The target was F-box protein PP2-B10, from lamiids.

Target sequence: MVSARELVISWGDTPHYWAWSSNPDSRFSEVANLRFVCWLDMRGKIETRLLSERTKYVAYLVFKLAGGYYGLETANAFVRFIDCESNDEAEERASVVSLSVQGPDENQSKRRVDGWMEIEMGNFFNNAGEDGDVEARLMEIRRLLAKGGLIVQGMEFRPE

Starting minibinder: NMEPLEEKLKKMSVEELRKLLNSSPPEFRKIIEKFLREEGIEVTPEAIQEFFYIAWRILMEKQ

All structures and effects on binding described here were computed predictions, not measurements.

## Mutant 1: F52M

In the starting binder, the first parent, F52 on helix 4 rested against the target's F36, C38 and L144. Replacing it with methionine was predicted to improve binding greatly, and this mutant became the parent.

M52 stayed against F36 and C38. The binder's R29 and I48 now met target L144, and its P45 reached target W11. A flexible hydrophobic chain may have suited this patch better than a rigid ring, letting its neighbours settle closer.

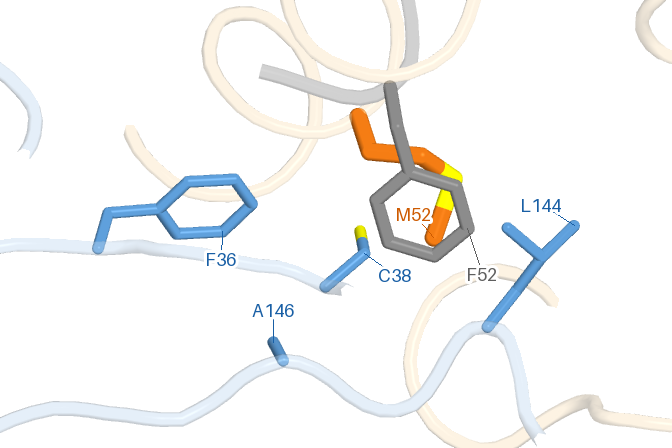
F52M, with the old side chain in gray, the new one in orange, and target residues F36, C38, L144 and A146 in blue. These views use one predicted model apiece and draw its polar contacts as dashes; only those that persist from model to model count as bonds in the text.

## Mutant 2: Q49N

The binder's Q49, on helix 4, lay against target W11, Y17 and V37 and hydrogen-bonded to the backbone of C38. Shortening it to asparagine severely impaired predicted binding.

N49 kept the hydrogen bond and the W11 contact but lost Y17 and V37. Glutamine's extra methylene probably let it fill this site while placing its amide at the target backbone.

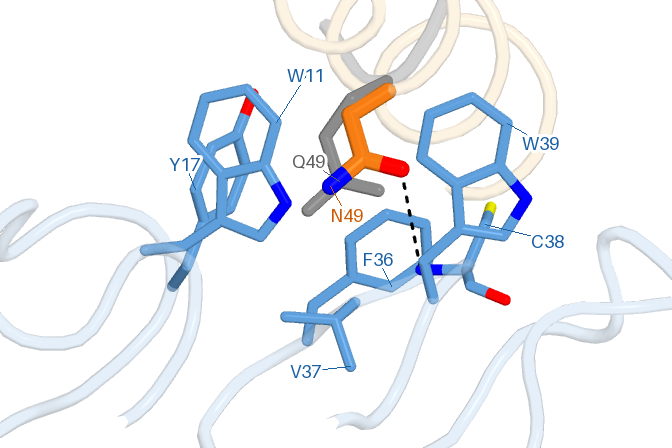
Q49N among target residues W11, Y17, V37 and C38.

## Mutant 3: V14E+S24N+P25I+M52R

In the parent, loop residue S24 hydrogen-bonded to target R143, and M52 sat against target F36 and C38. V14 on helix 2 and P25 in the loop made no lasting contact. Together, the mutations were predicted to impair binding heavily.

The mutant could not be placed reliably on the target. A charged arginine in the hydrophobic site of M52 was a plausible cause, though it was not tested alone.

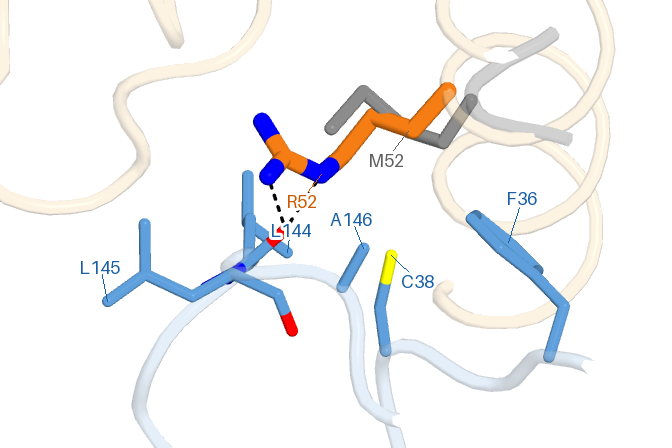
M52R beside target residues F36, C38 and L144.

## Mutant 4: I32A+I48V

The binder's I32, on helix 3, grazed target L144, while I48 on helix 4 leaned on target W39 and L144. With both trimmed, modelled binding was badly impaired.

No dependable binding position emerged. Smaller side chains may have left gaps at the interface or between the binder's own helices.

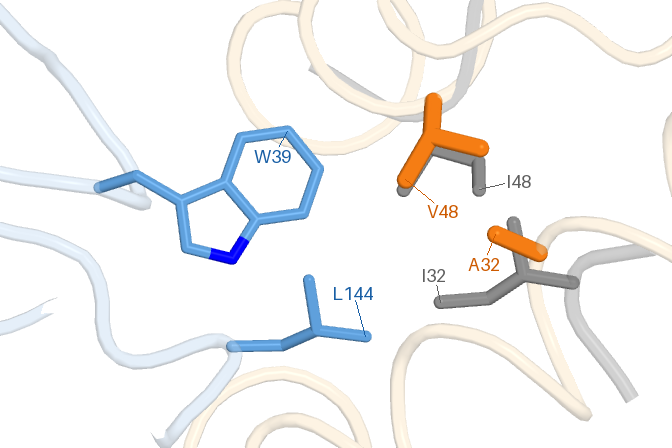
I48V and I32A near target W39 and L144, with the mutant overlaid on the parent's pose.

## Mutant 5: N22D+S24T+P45E+E46R

N22, on the binder's helix 2, brushed target R143 and L145, and S24 hydrogen-bonded to R143. On helix 4, P45 touched target W11 and W39, and E46 touched W11. This combination was predicted to impair binding.

R46 gained a salt bridge to target D13 and a hydrogen bond to target T14, and E45 kept the tryptophan contacts. However, T24 lacked the bond to R143, and binder R29 left target L144. Those losses may have outweighed the new polar contacts.

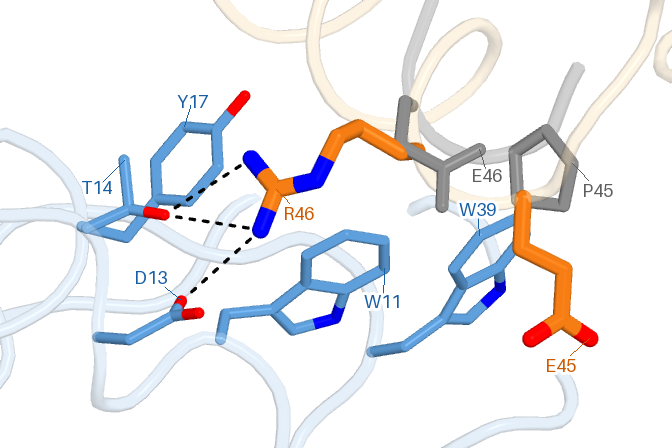
E46R and P45E with target residues W11, D13, T14 and W39.

## Mutant 6: M12F+N22T+S23G+M60K

The binder's N22 only skimmed target R143 and L145, as its loop neighbour S23 did target L144. M12, in a loop, and M60, on helix 4, had no consistent partner on the target. Predicted binding improved, and all four mutations were carried forward.

T22 made a backbone hydrogen bond with R143. Binder G23 and L21 paired backbone to backbone with target L144 and A146, respectively, and L21 also nestled against A146. Glycine's flexibility may have let the chains align, although no mutation was isolated.

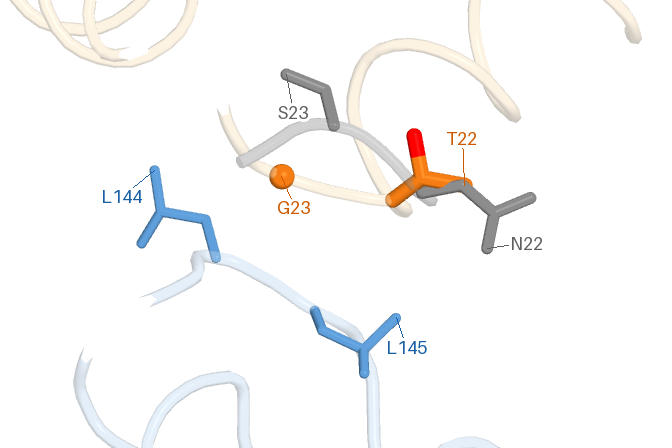
N22T and S23G next to target L144 and L145.

## Mutant 7: E50L

E50, on the binder's helix 4, hydrogen-bonded to target H16 and Y17. Leucine in its place was predicted to impair binding sharply.

L50 made only glancing contact with Y17. Nearby contacts shifted too: binder Y53 gained a bond to H16, for example, while binder W56 lost target Y70. The polar edges of histidine and tyrosine apparently needed a hydrogen-bonding partner, which a leucine side chain cannot be.

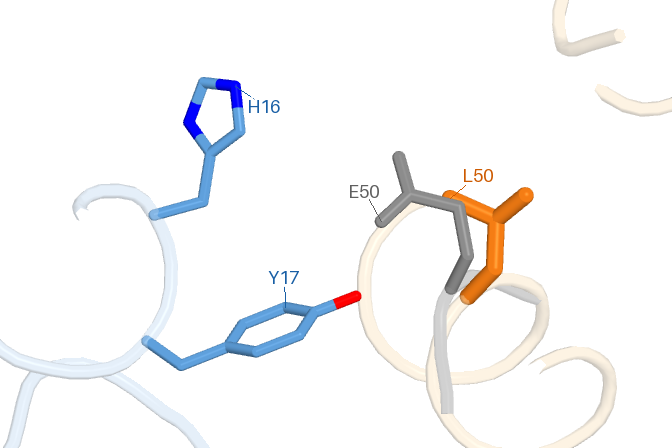
E50L facing target H16 and Y17.

## Mutant 8: R29V+W56V

The binder's R29, on helix 3, lay along target L144. W56, on helix 4, contacted target F36 and Y70 and hydrogen-bonded to the latter. Changing both to valine greatly impaired computed binding.

The resulting complex was too uncertain to interpret. Valine probably lacked the reach of either original residue, and it is also a poor helix former.

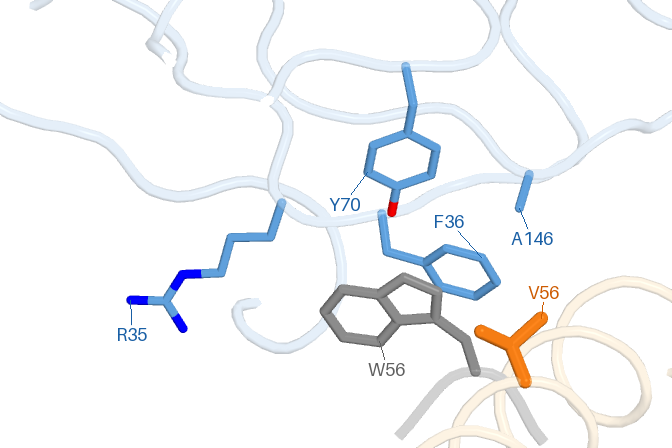
W56V with target residues R35, F36, Y70 and A146.

## Mutant 9: T22D+G23F+Q49L+M52E

In the parent, T22 and G23 made backbone hydrogen bonds with target R143 and L144. Q49 bonded to the backbone of target C38, and M52 touched target F36, C38 and L144. The prediction was for severely impaired binding.

The binder had no well-defined position. Losing the Q49 amide, putting charge in a hydrophobic patch and restricting the loop could each have contributed.

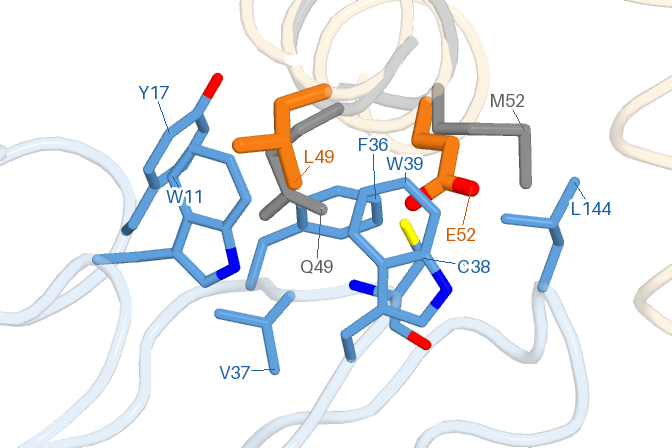
Q49L and M52E overlaid on the parent's pose, near target W11, Y17, F36, C38 and L144.

## Mutant 10: L21A

L21, on the binder's helix 2, rested against target A146 and shared a backbone hydrogen bond with it. Alanine here was predicted to impair binding.

A21 only grazed target F36 and A146, and the backbone bonds from binder positions 21 and 22 disappeared. The leucine side chain likely held this stretch in place for pairing.

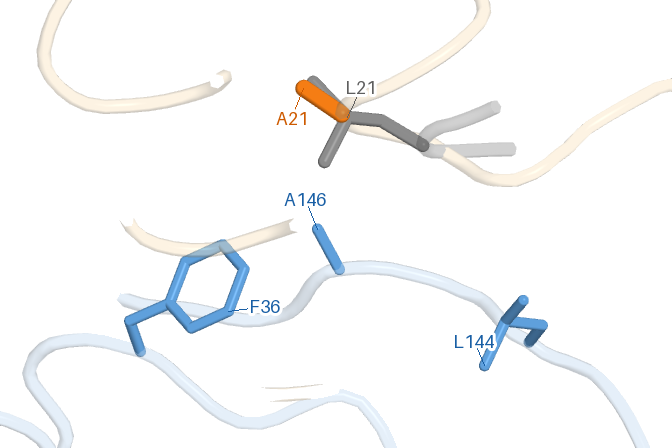
L21A near target F36, L144 and A146.

## Mutant 11: G23K+Q49N

Binder G23 paired with the backbone of target L144, while Q49 sat among target W11, Y17 and V37 and bonded to C38. Mutating both strongly impaired predicted binding.

K23 lost the pairing and merely brushed target R143, although binder S24 picked up a bond to L144. N49 bonded to Y17 and C38 but lost W11 and V37. As in mutant 2, asparagine seemed too short to span the site, and the loop change may have added to the cost.

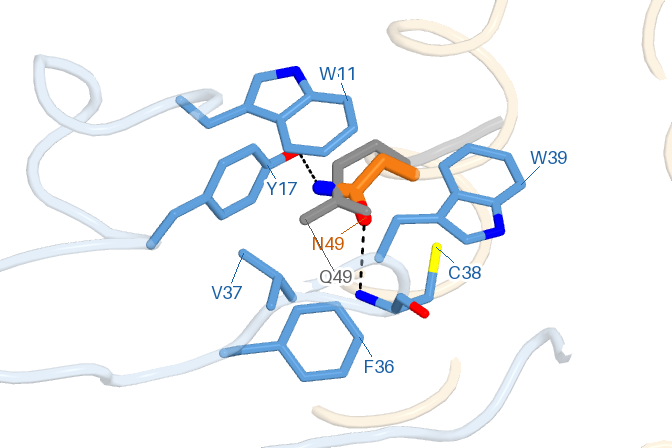
Q49N with target residues W11, Y17, V37 and C38.

## Mutant 12: W56K

This mutation put lysine in place of the binder tryptophan that covered target F36 and Y70 and hydrogen-bonded to Y70. On its own, it was predicted to impair binding drastically.

No reliable arrangement of the complex remained. Lysine is long and can donate hydrogen bonds, so the missing ingredient was probably tryptophan's broad aromatic face.

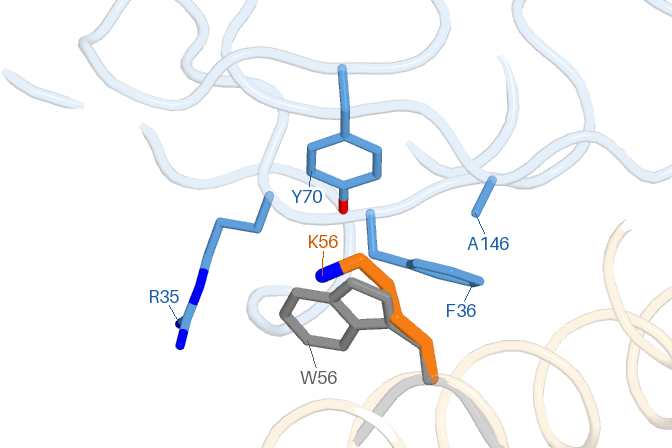
W56K overlaid on the parent's pose, beside target R35, F36, Y70 and A146.

## Mutant 13: R29W+Q49S+E50S+M52V

The parent's R29 touched target L144, and its M52 touched F36, C38 and L144. Its Q49 and E50 supplied hydrogen bonds to target C38, H16 and Y17. Modelled binding was heavily impaired by the four replacements.

The mutant's placement was uncertain. Shortening so much of helix 4's binding face likely removed both packing and hydrogen bonds, while the effect of W29 could not be separated.

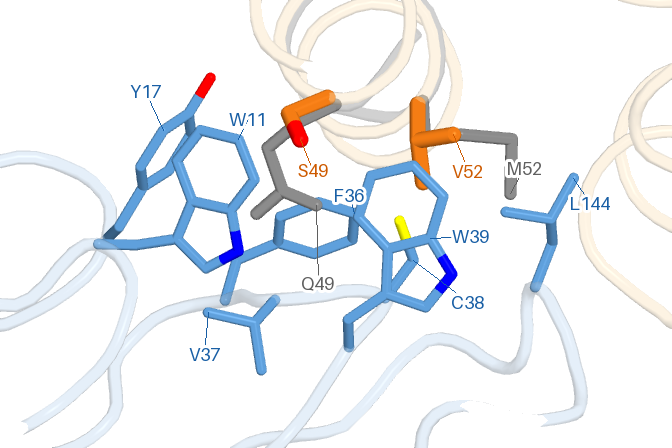
Q49S and M52V overlaid on the parent's pose, with target W11, Y17, F36, C38 and L144.

## Mutant 14: G23Y+R29I

Both binder residues engaged target L144, G23 through its backbone and R29 through packing. This pair of mutations was predicted to impair binding greatly.

Y23 made no lasting contact, and I29 hardly reached L144, though binder F28 now met it. The backbone bonds from binder positions 21 to 23 all vanished, suggesting that the loop could not hold its pairing with a bulky residue in place of glycine. R29I may have shared the blame.

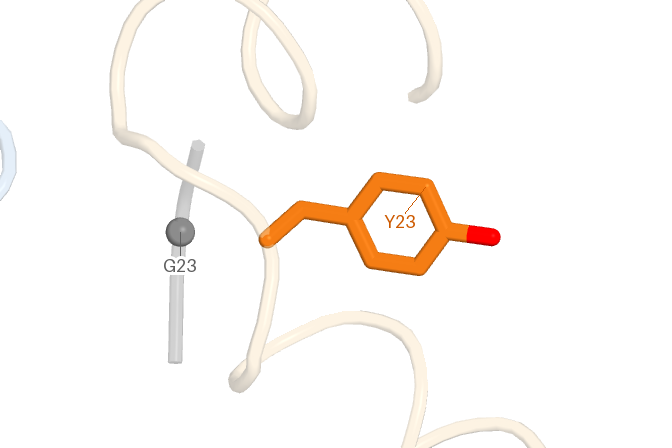
G23Y, with the parent overlaid on the mutant's pose and no target residue close enough to draw.

## Mutant 15: L21I+S24D+I48M+Q49Y

In the parent, L21 paired with target A146, I48 touched target W39 and L144, and Q49 bonded to target C38. S24 had no regular contact. The mutant showed a large impairment in predicted binding.

Its position on the target was unresolved. Tyrosine may have been too bulky for the glutamine site, but the other mutations could also have mattered.

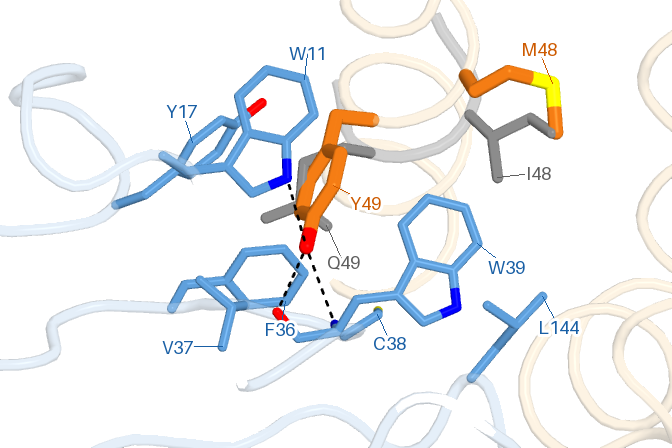
Q49Y and I48M among target W11, Y17, C38, W39 and L144.

## Mutant 16: P25A+E46D

The binder's P25 sat in the loop without a stable target contact, and E46 on helix 4 lay against target W11. These mutations were predicted to improve binding, and the mutant became the parent.

D46 hydrogen-bonded to W11, while A25 still had no steady partner. Binder L21 and Q49 gained contacts with target F36, and binder R29 met target W39 as P45 left it. The shorter acid may have been better placed for the tryptophan's ring NH, though removing proline could also have helped.

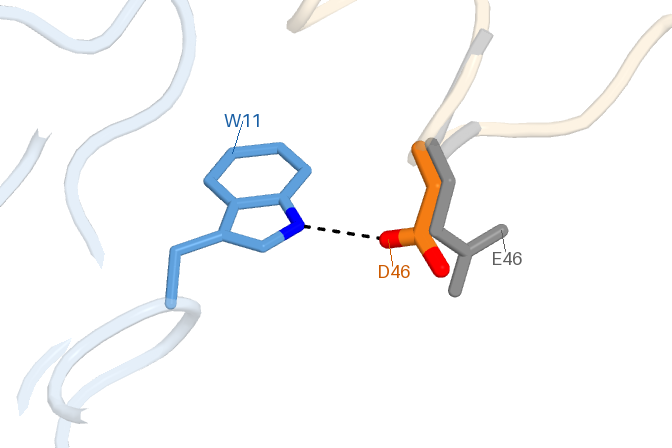
E46D beside target W11.

## Mutant 17: D46I

Isoleucine replaced the binder aspartate that hydrogen-bonded to target W11. Computed binding was sharply impaired.

I46 touched W11 without bonding to it. Binder L21, R29 and Q49 lost their recent gains, though other contacts formed with target W39 and L144. This suggested that the aspartate's hydrogen bond positioned the binder better than hydrophobic contact could.

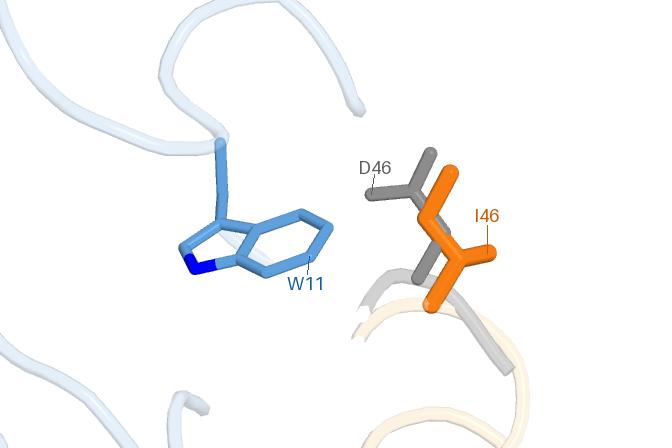
D46I beside target W11.

## What this target wants

The best design was mutant 16, carrying M12F+N22T+S23G+P25A+E46D+F52M+M60K. Its interface was modelled with confidence, and its predicted binding was greatly improved over the start.

Final sequence: NMEPLEEKLKKFSVEELRKLLTGSAPEFRKIIEKFLREEGIEVTPDAIQEFMYIAWRILKEKQ

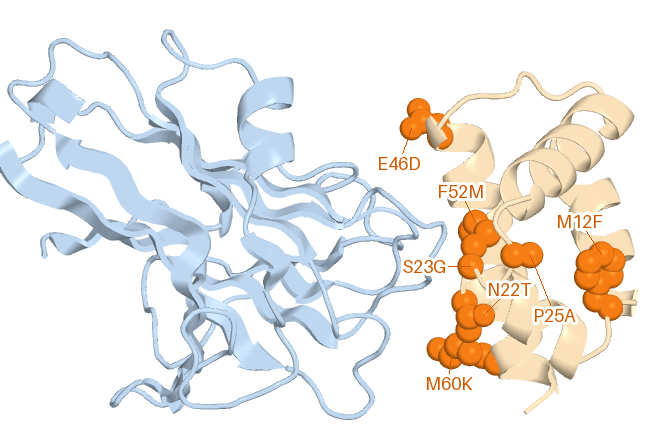
The final complex, with the target in pale blue, the binder in pale orange and side chains changed from the start as orange spheres.

The predictions favored an interface carried by the binder's helix 4. Its polar positions did best with aspartate at 46 for target W11, glutamine at 49 for the backbone of target F36 and C38, and glutamate at 50 for target H16 and Y17. Its hydrophobic positions did best with flexible methionine at 52 against target F36, C38 and L144, and tryptophan at 56 against target F36 and Y70. Binder I48 covered target W39, and Y53, which was never mutated, lay against target H16, Y17 and F36.

A second grip came from binder L21 and G23 pairing with the backbone of target A146 and L144, while the long side chain of binder R29 lay against target W39 and L144.

The clearest things to avoid, judging by predictions for single mutations, were hydrophobic replacements at binder positions 46 and 50, shorter side chains at 21 and 49, and lysine at 56. Charge at 52 and bulk at 23 also looked unfavorable, though they appeared only alongside other mutations.